Q: What surface does this minibinder cover on its target, the UPF0102 protein ENK61_08870 from Pseudomonadota?

Target: MSRLPKNTRQQAERKGRWAENFAVWFLRFQLFTILARRVKTPGGEIDIVARRGDLIVFVEVKMRQQKSAMEDALSSVNKRRIIAAANYFLAANPKLFHKPLRFDVIFLAPRAWPTHLKGAFETP

Starting binder: MKRSKEGDIWIATKVVTANGLTHILEVEMGDDYAEIIYTVYDKNGKEILKSEEEIDISPPGGIRLDEKSKEKLFNYIADMAEKIFDEMVL

Backbone model:
């Protein structure tokens, strides 16, 4: 693959890209530092990895037509794949093992303020 | 971090070996985009993690930045990416 960003630029203009970009802004507004985005591993994917102080947060972004569909959106979150991807990320960056970890979901709906569900799920 | 320009594209690369893994940070900037790629390979060369961030840097109104301003923007983005990379890896 060329270093040219042609495919990546096209992805940035799609619906999921917009939602993720907004979630990144929303997290930065809350003083999170974004450590990584669109993390892909053999076990799964994580939309955003963020840090605030010592806290490491693995964030999944969900887009819904209405805010009232939040419970349905939460049930569609593939927790196993997110946890697997987080384990790969931590294995690659072992300095993070000793830090508190949390799994969050950010729900985005048109014409609504984001809902940030902190600690939406835990590892088994 | 090694920085260069290839045609109209600014490129920065950093490679670190830590814990038996190869960590690669790549920053690329063209006229209307920047991209930050973080990749990790195991000792056999297998990709075990890849992270991509794309930034739209289009100036408002179709204005084109001069080369000095592009260089400053690139260095800012590359410096920021390197700081985060170093905190995680080193």
């Amino acid at each position: 693959m060329s270093r040219l960003p042609k495919n990546t630029r096209q992805q940035a203009e799609r619906k999921g890209r917009w939602a993720e970009n907004f979630a990144v802004w929303f997290l930065r507004f809350q003083l999170f530092t974004i450590l990584a985005r669109r993390v892909k591993t053999p076990g799964g994917e994580i939309d955003i990895v963020a840090r605030r102080g010592d806290l490491i947060v693995f964030v999944e972004v969900k887009m819904r037509q209405q805010k009232s569909a939040m419970e349905d959106a939460l049930s569609s979150v593939n927790k196993r794949r997110i946890i697997a991807a987080a384990n790969y990320f931590l294995a690659a960056n072992p300095k993070l093992f000793h830090k508190p970890l949390r799994f969050d979901v950010i729900f985005l709906a048109p014409r609504a303020w984001p809902t940030h569900l902190k600690g939406a799920f835990e590892t088994p | 971090m090694k920085r260069s320009k290839e045609g109209d594209i600014w490129i920065a690369t950093k490679v670190v070996t830590a814990n038996g893994l190869t960590h690669i940070l790549e920053v690329e900037m063209g006229d209307d985009y920047a991209e930050i790629i973080y990749t990790v390979y195991d000792k056999n060369g297998k990709e075990i993690l890849k992270s991509e961030e794309e930034i739209d840097i289009s100036p408002p109104g179709g204005i084109r930045l001069d080369e000095k301003s592009k260089e400053k923007l690139f260095n800012y983005i590359a410096d920021m990416a390197e700081k985060i990379f170093d905190e995680m890896v080193l």

A: It covers an exposed strand and a neighbouring helix. The binder's fifth strand pairs with the target's backbone at R37 and K40, while its nonpolar side chains cover the target's L35, V39, Y88, F89 and A92. The target's R28, R37 and R51 form salt bridges with binder glutamates. All structures and outcomes here are computed, not measured, with each effect taken from a comparison of predicted interfaces.

Q: With the starting design as the reference, what does E6->T/E52->L/E53->R do?

A: The binder's E6 has no steady contact, E52 pairs its backbone with the target's R37, and E53 forms salt bridges with R28 and R37. Computed binding drops sharply, and no reliable pose emerges. An arginine facing arginines is the likeliest cause, though the mutations are not separated.

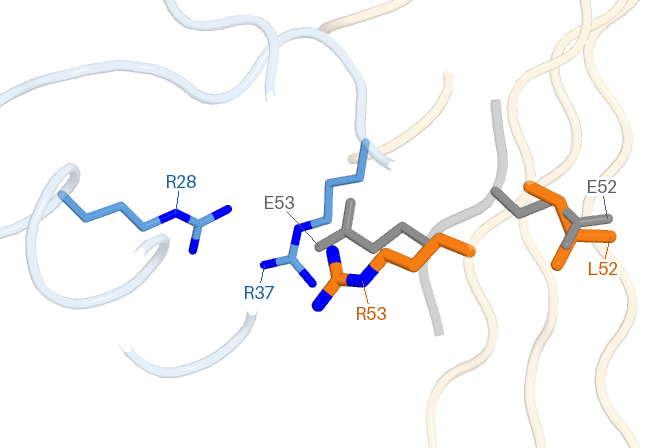
E53->R and E52->L near the target's R28 and R37, with old side chains gray, new ones orange and target residues blue. Only one of the repeated predictions is pictured each time, with dashes for its possible hydrogen bonds; a bond that most other predictions lack is treated as absent in the text.

Q: How about L21->E/E28->I/I48->V?

A: In the binder, L21 rests on the target's A92 and I48 on Y88, while E28 has no lasting partner. The variant comes out far behind in the prediction, with its placement uncertain. Putting a charge against nonpolar A92 may be costly.

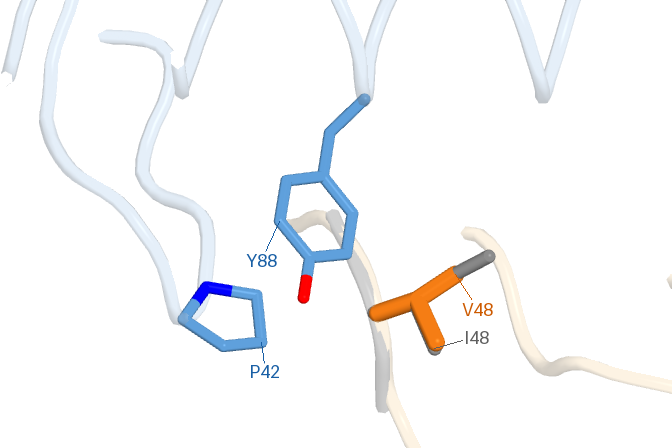
I48->V, overlaid on the earlier pose, with the target's P42 and Y88.

Q: And N19->D/K50->R?

A: The binder's N19 grazes the target's P94, and K50 makes a backbone hydrogen bond with K40. Computed binding is about unchanged, so the reference stays. Both contacts persist, as suits a peripheral loop position and a bond that needs no particular side chain.

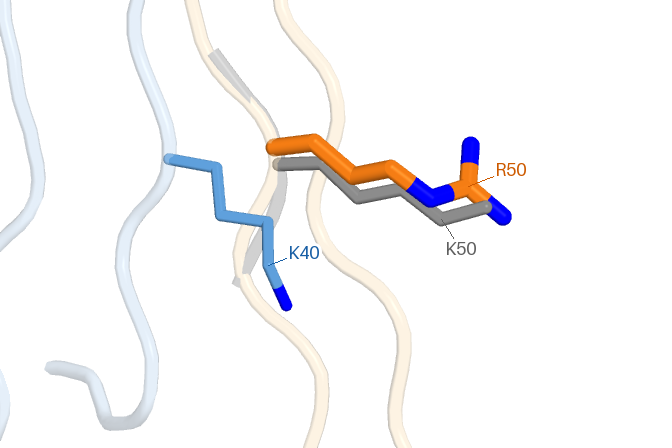
K50->R beside the target's K40.

Q: What happens with E52->D/V89->D?

A: E52 pairs with the target's R37, and the binder's V89 only brushes N93. This variant is predicted to bind far more weakly and has no dependable pose. Aspartate is poorly suited to strands and could unsettle the pairing, but the new charge in the helix may also matter.

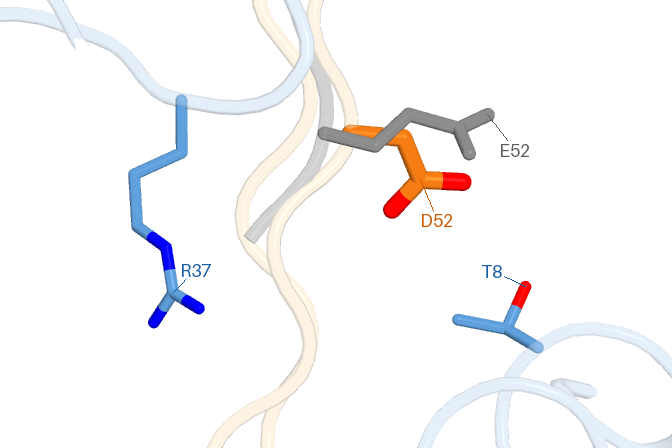
E52->D, overlaid on the earlier pose, with the target's T8 and R37.

Q: What about E28->Y/Y33->V/M88->N?

A: The binder's E28 and Y33 have no steady partners, whereas M88 lies against the target's L35 and F89. Computed binding falls steeply, and the model cannot place the binder with confidence. A short, polar asparagine would cover that greasy patch poorly, although the other mutations could contribute.

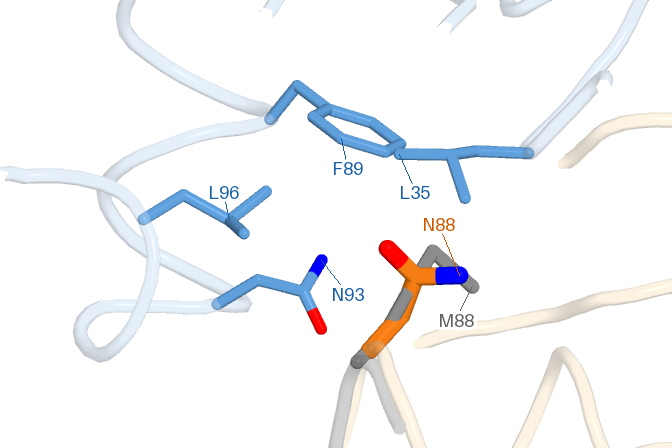
M88->N, overlaid on the earlier pose, with the target's L35, F89, N93 and L96.

Q: How does H23->F/E54->D fare?

A: The binder's H23 sits on the target's A92, and E54 skims R9, A12 and R17. The pair comes out far behind in the prediction. F23 hardly reaches A92, D54 just brushes R38, and the binder's M88 leaves F89. The larger ring may shift the fit against the target's helix, and new packing elsewhere does not compensate.

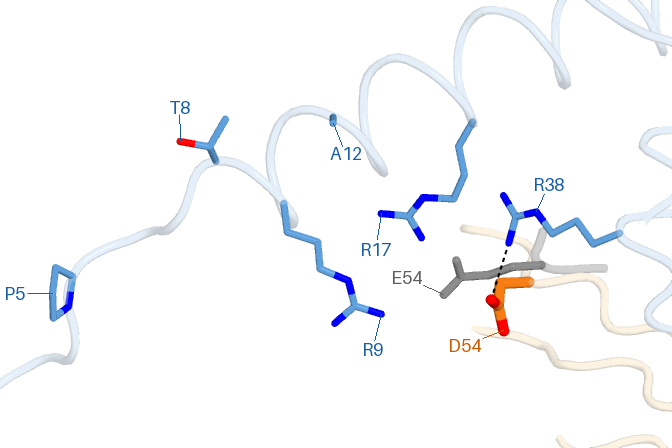
E54->D with the target's P5, T8, R9, A12, R17 and R38.

Q: What does E28->D/S51->E do?

A: E28 has no regular contact, while the binder's S51 lies against the target's V39 and hydrogen-bonds to the backbone of R37. Predicted binding is much weaker, and no trustworthy pose is found. Glutamate is probably too large and too charged for the snug space beside V39.

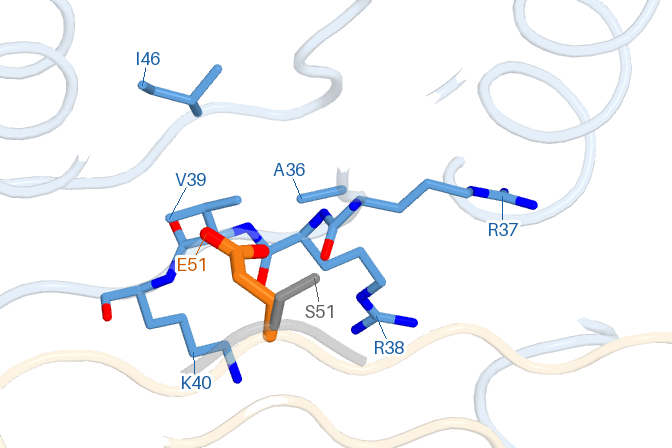
S51->E, overlaid on the earlier pose, with the target's A36, R37, R38, V39, K40 and I46.

Q: And E26->N/E87->R?

A: The binder's E26 makes no steady contact, and E87 forms a salt bridge with the target's R51. Computed binding goes far down. N26 still has no partner, R87 puts positive charge next to R51, and the binder's M88 loses L35 while gaining N93. Trading attraction for repulsion is the likely explanation.

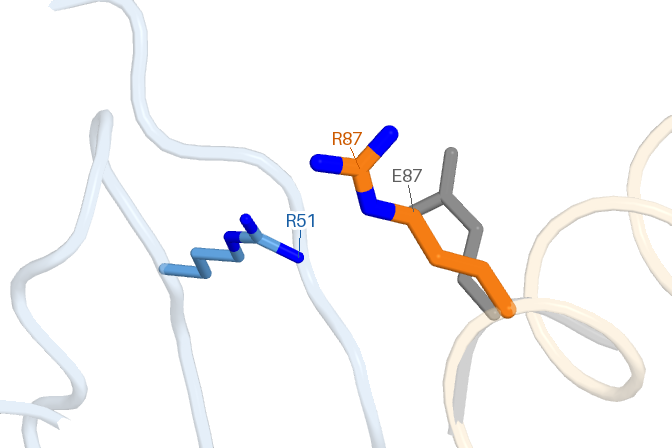
E87->R beside the target's R51.

Q: What about E28->D/K50->H?

A: E28 has no stable partner, and K50 pairs its backbone with the target's K40. This variant comes out ahead in the prediction and becomes the reference. D28 now touches the target's L4, and H50 keeps the backbone bond. The added contact may help, as may removing a positive charge near K40, but neither is isolated. D28 being acceptable here also points to E51 as the earlier problem.

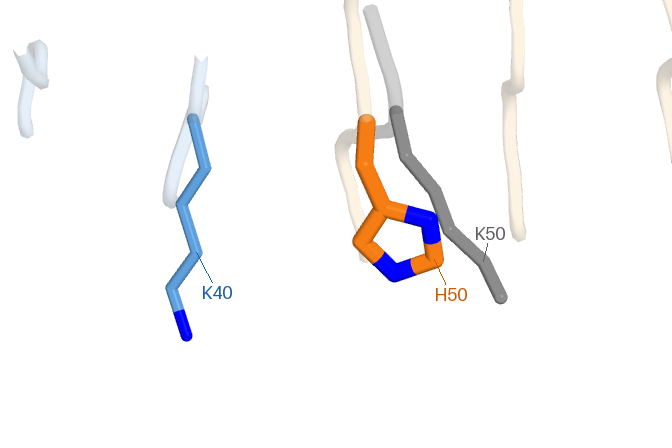
K50->H beside the target's K40.

Q: From there, what does H50->F/E52->V do?

A: These binder residues pair with the target's K40 and R37, respectively. Computed binding goes down. Both backbone bonds survive, so the contacts do not explain the loss. Possibly these nonpolar side chains suit the charged surroundings less well.

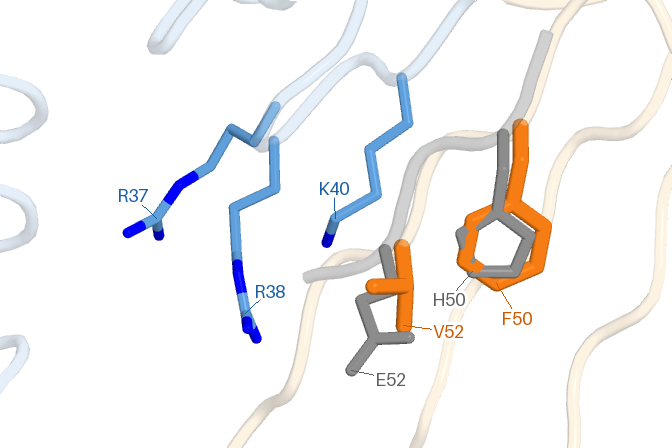
H50->F and E52->V with the target's R37, R38 and K40.

Q: How about I9->L/I48->V/E52->Y?

A: The binder's I9 touches the target's L4, I48 rests on Y88, and E52 pairs with R37. The prediction is about level, and the reference is kept. V48 still meets Y88, and Y52 holds the backbone bond while adding packing on R38. L9 loses L4, and the binder's S51 and L90 lose V39 and K95. Gains and losses may cancel, and glutamate appears dispensable at 52.

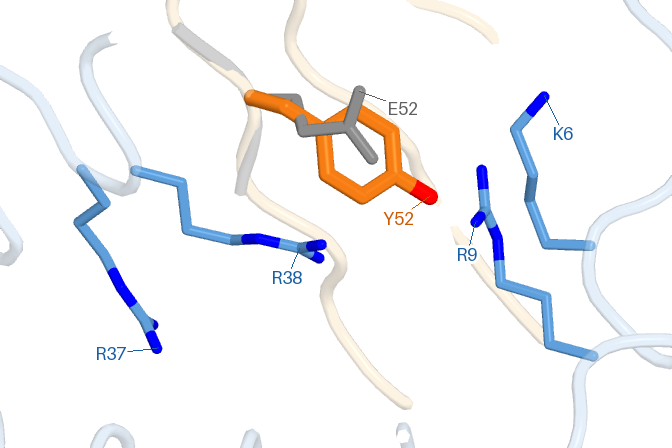
E52->Y with the target's K6, R9, R37 and R38.

Q: What happens with Y38->K/E87->R?

A: The binder's Y38 hydrogen-bonds to the target's N93, and E87 is the charge partner of R51. The variant is predicted to bind more weakly. K38 bonds to the backbone of L35 instead, R87 again faces a like charge, and the binder's H23 leaves A92. Both variants with R87 fall behind, suggesting that R51 favors an acidic neighbour.

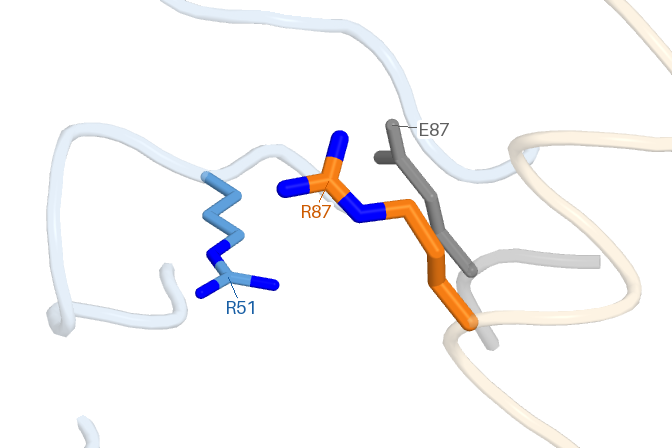
E87->R next to the target's R51.

Q: And D28->A/S51->A/M88->L?

A: In the binder, D28 touches the target's L4, S51 meets V39 and the R37 backbone, and M88 covers L35 and F89. Computed binding goes up, making this the reference. A28 keeps L4, and A51 packs against V39 without the hydrogen bond. L88 adds N93 to the methionine's contacts, and the binder's Y33 gains a hydrogen bond to the backbone of P5. Compact nonpolar side chains plausibly suit these largely nonpolar spots, though the credit cannot be divided.

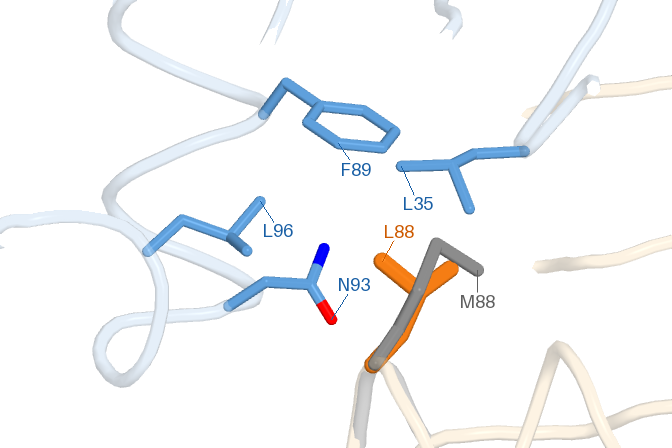
M88->L with the target's L35, F89, N93 and L96.

Q: What does A28->E/Y33->G do?

A: A28 touches the target's L4, and Y33 now lies against L4 and R14 as well as bonding to P5. The variant falls behind in the prediction. Neither new residue holds a contact, and the binder's E35 also loses L4. Removing the ring probably releases the target's N-terminal segment, and glycine may weaken the binder's strand.

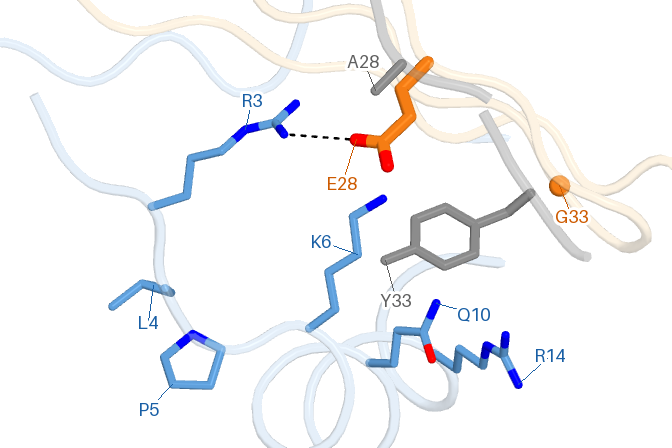
Y33->G and A28->E with the target's R3, L4, P5, K6, Q10 and R14.

Q: What about H23->L/L88->H?

A: H23 rests on the target's A92, and L88 on L35, F89 and N93. Predicted binding weakens greatly. L23 scarcely meets A92, and H88 keeps L35 but trades F89 and N93 for L96. The binder's L21 also loses A92, and E87 loses R51 and K95. A more polar ring at 88 may disturb the whole patch, but position 23 could share the blame.

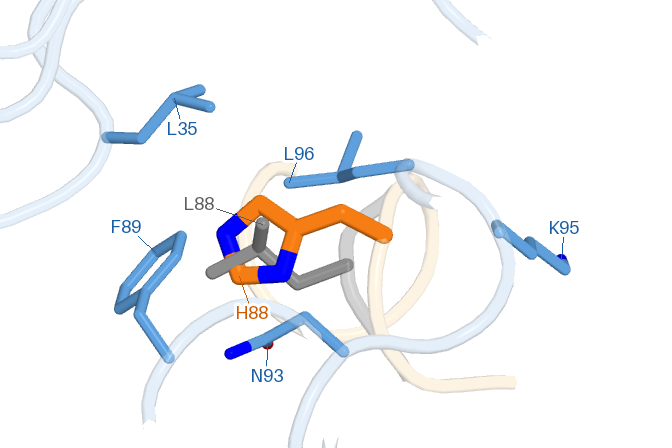
L88->H with the target's L35, F89, N93, K95 and L96.

Q: How does E26->Q/Y33->L fare?

A: In this reference, E26 touches the target's M1, and Y33 engages L4, P5 and R14. Computed binding declines. Neither replacement keeps a steady contact, and the binder's A28 and E35 both lose L4. The resemblance to the glycine variant suggests that tyrosine's ring and hydroxyl hold this segment in a way leucine cannot.

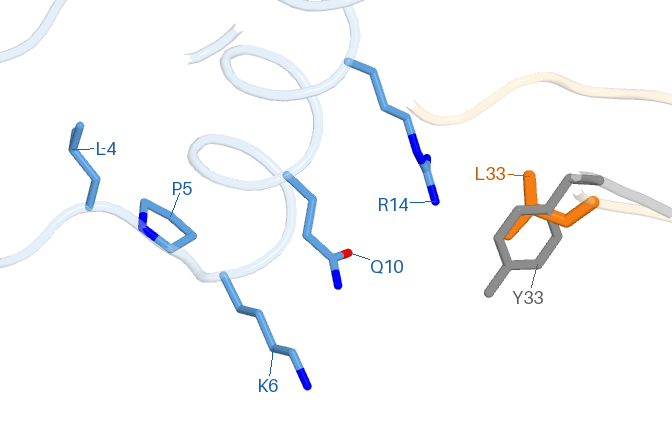
Y33->L with the target's L4, P5, K6, Q10 and R14.

Q: And K46->M/L88->A?

A: The binder's K46 grazes the target's P42, while L88 packs against L35, F89 and N93. This pair comes out far behind in the prediction. M46 has no steady partner, A88 only brushes L35, R51 and L96, and the binder's E87 loses its backbone bond to K95. Alanine is probably too small to fill leucine's place.

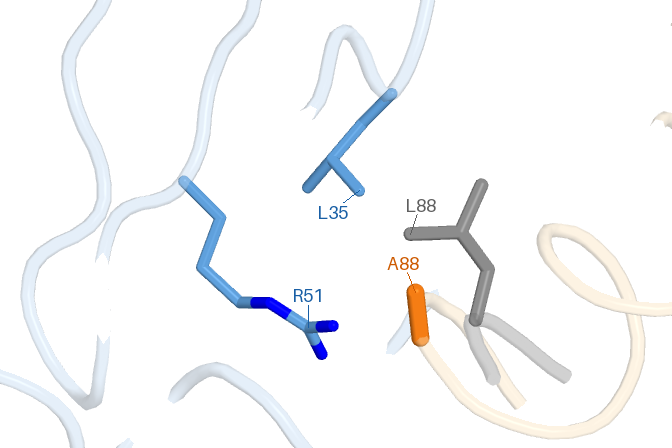
L88->A, with the old binder overlaid on the new pose, near the target's L35 and R51.

Q: What happens with I48->L/H50->F/A51->I?

A: I48 lies on the target's Y88, H50 pairs with K40, and A51 sits against V39. The variant is predicted to bind much more weakly. Those contacts remain, and F50 adds packing on R3 and K40. The binder's E26 and E47 gain S2 and R3, but H23 loses A92 and Y33 loses L4 and P5. Isoleucine may be too bulky at 51, displacing the binder, although F50 also appeared in an earlier losing variant.

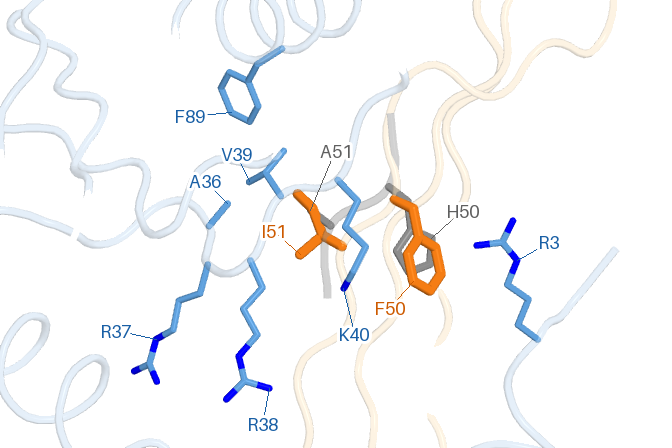
H50->F and A51->I with the target's R3, A36, R37, R38, V39, K40 and F89.

Q: Which design is best overall?

A: The one carrying E28->A/K50->H/S51->A/M88->L relative to the start. It is predicted to bind far more tightly than the starting design, with a confidently modelled interface.

Its sequence is: MKRSKEGDIWIATKVVTANGLTHILEVAMGDDYAEIIYTVYDKNGKEILHAEEEIDISPPGGIRLDEKSKEKLFNYIADMAEKIFDELVL

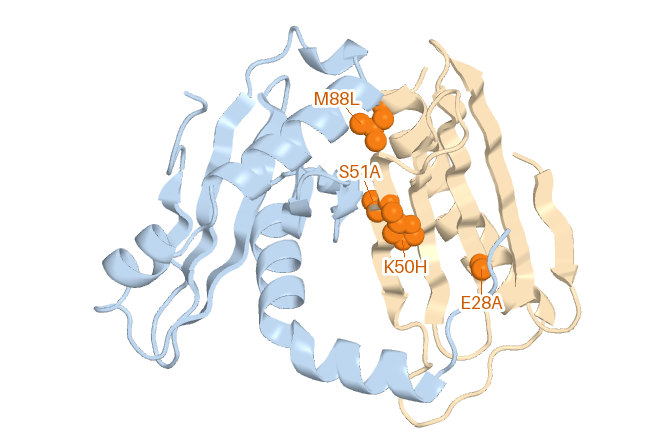
The final complex, with the target pale blue, the binder pale orange and side chains that differ from the start as orange spheres.

Q: So what does this target want from a binder?

A: The predictions favor a strand that pairs with the target's K40 and R37 through binder positions 50 and 52, with a small residue at 51 against V39. They favor a sizeable nonpolar side chain, such as leucine, at 88 over L35 and F89, supported by the binder's L49 and I84. The binder's L21 and H23 are best kept on A92, and isoleucine or valine at 48 on Y88. Acidic residues at 53 and 87 complement the target's R28 and R51, while tyrosine at 33 and alanine at 28 meet its N-terminal segment around L4.

Because the mutations came in groups, each preference is an inference. The predictions argue against positive charge facing the target's arginines, bulk or charge at 51, small or polar residues at 88, phenylalanine at 50, and removing the tyrosine at 33.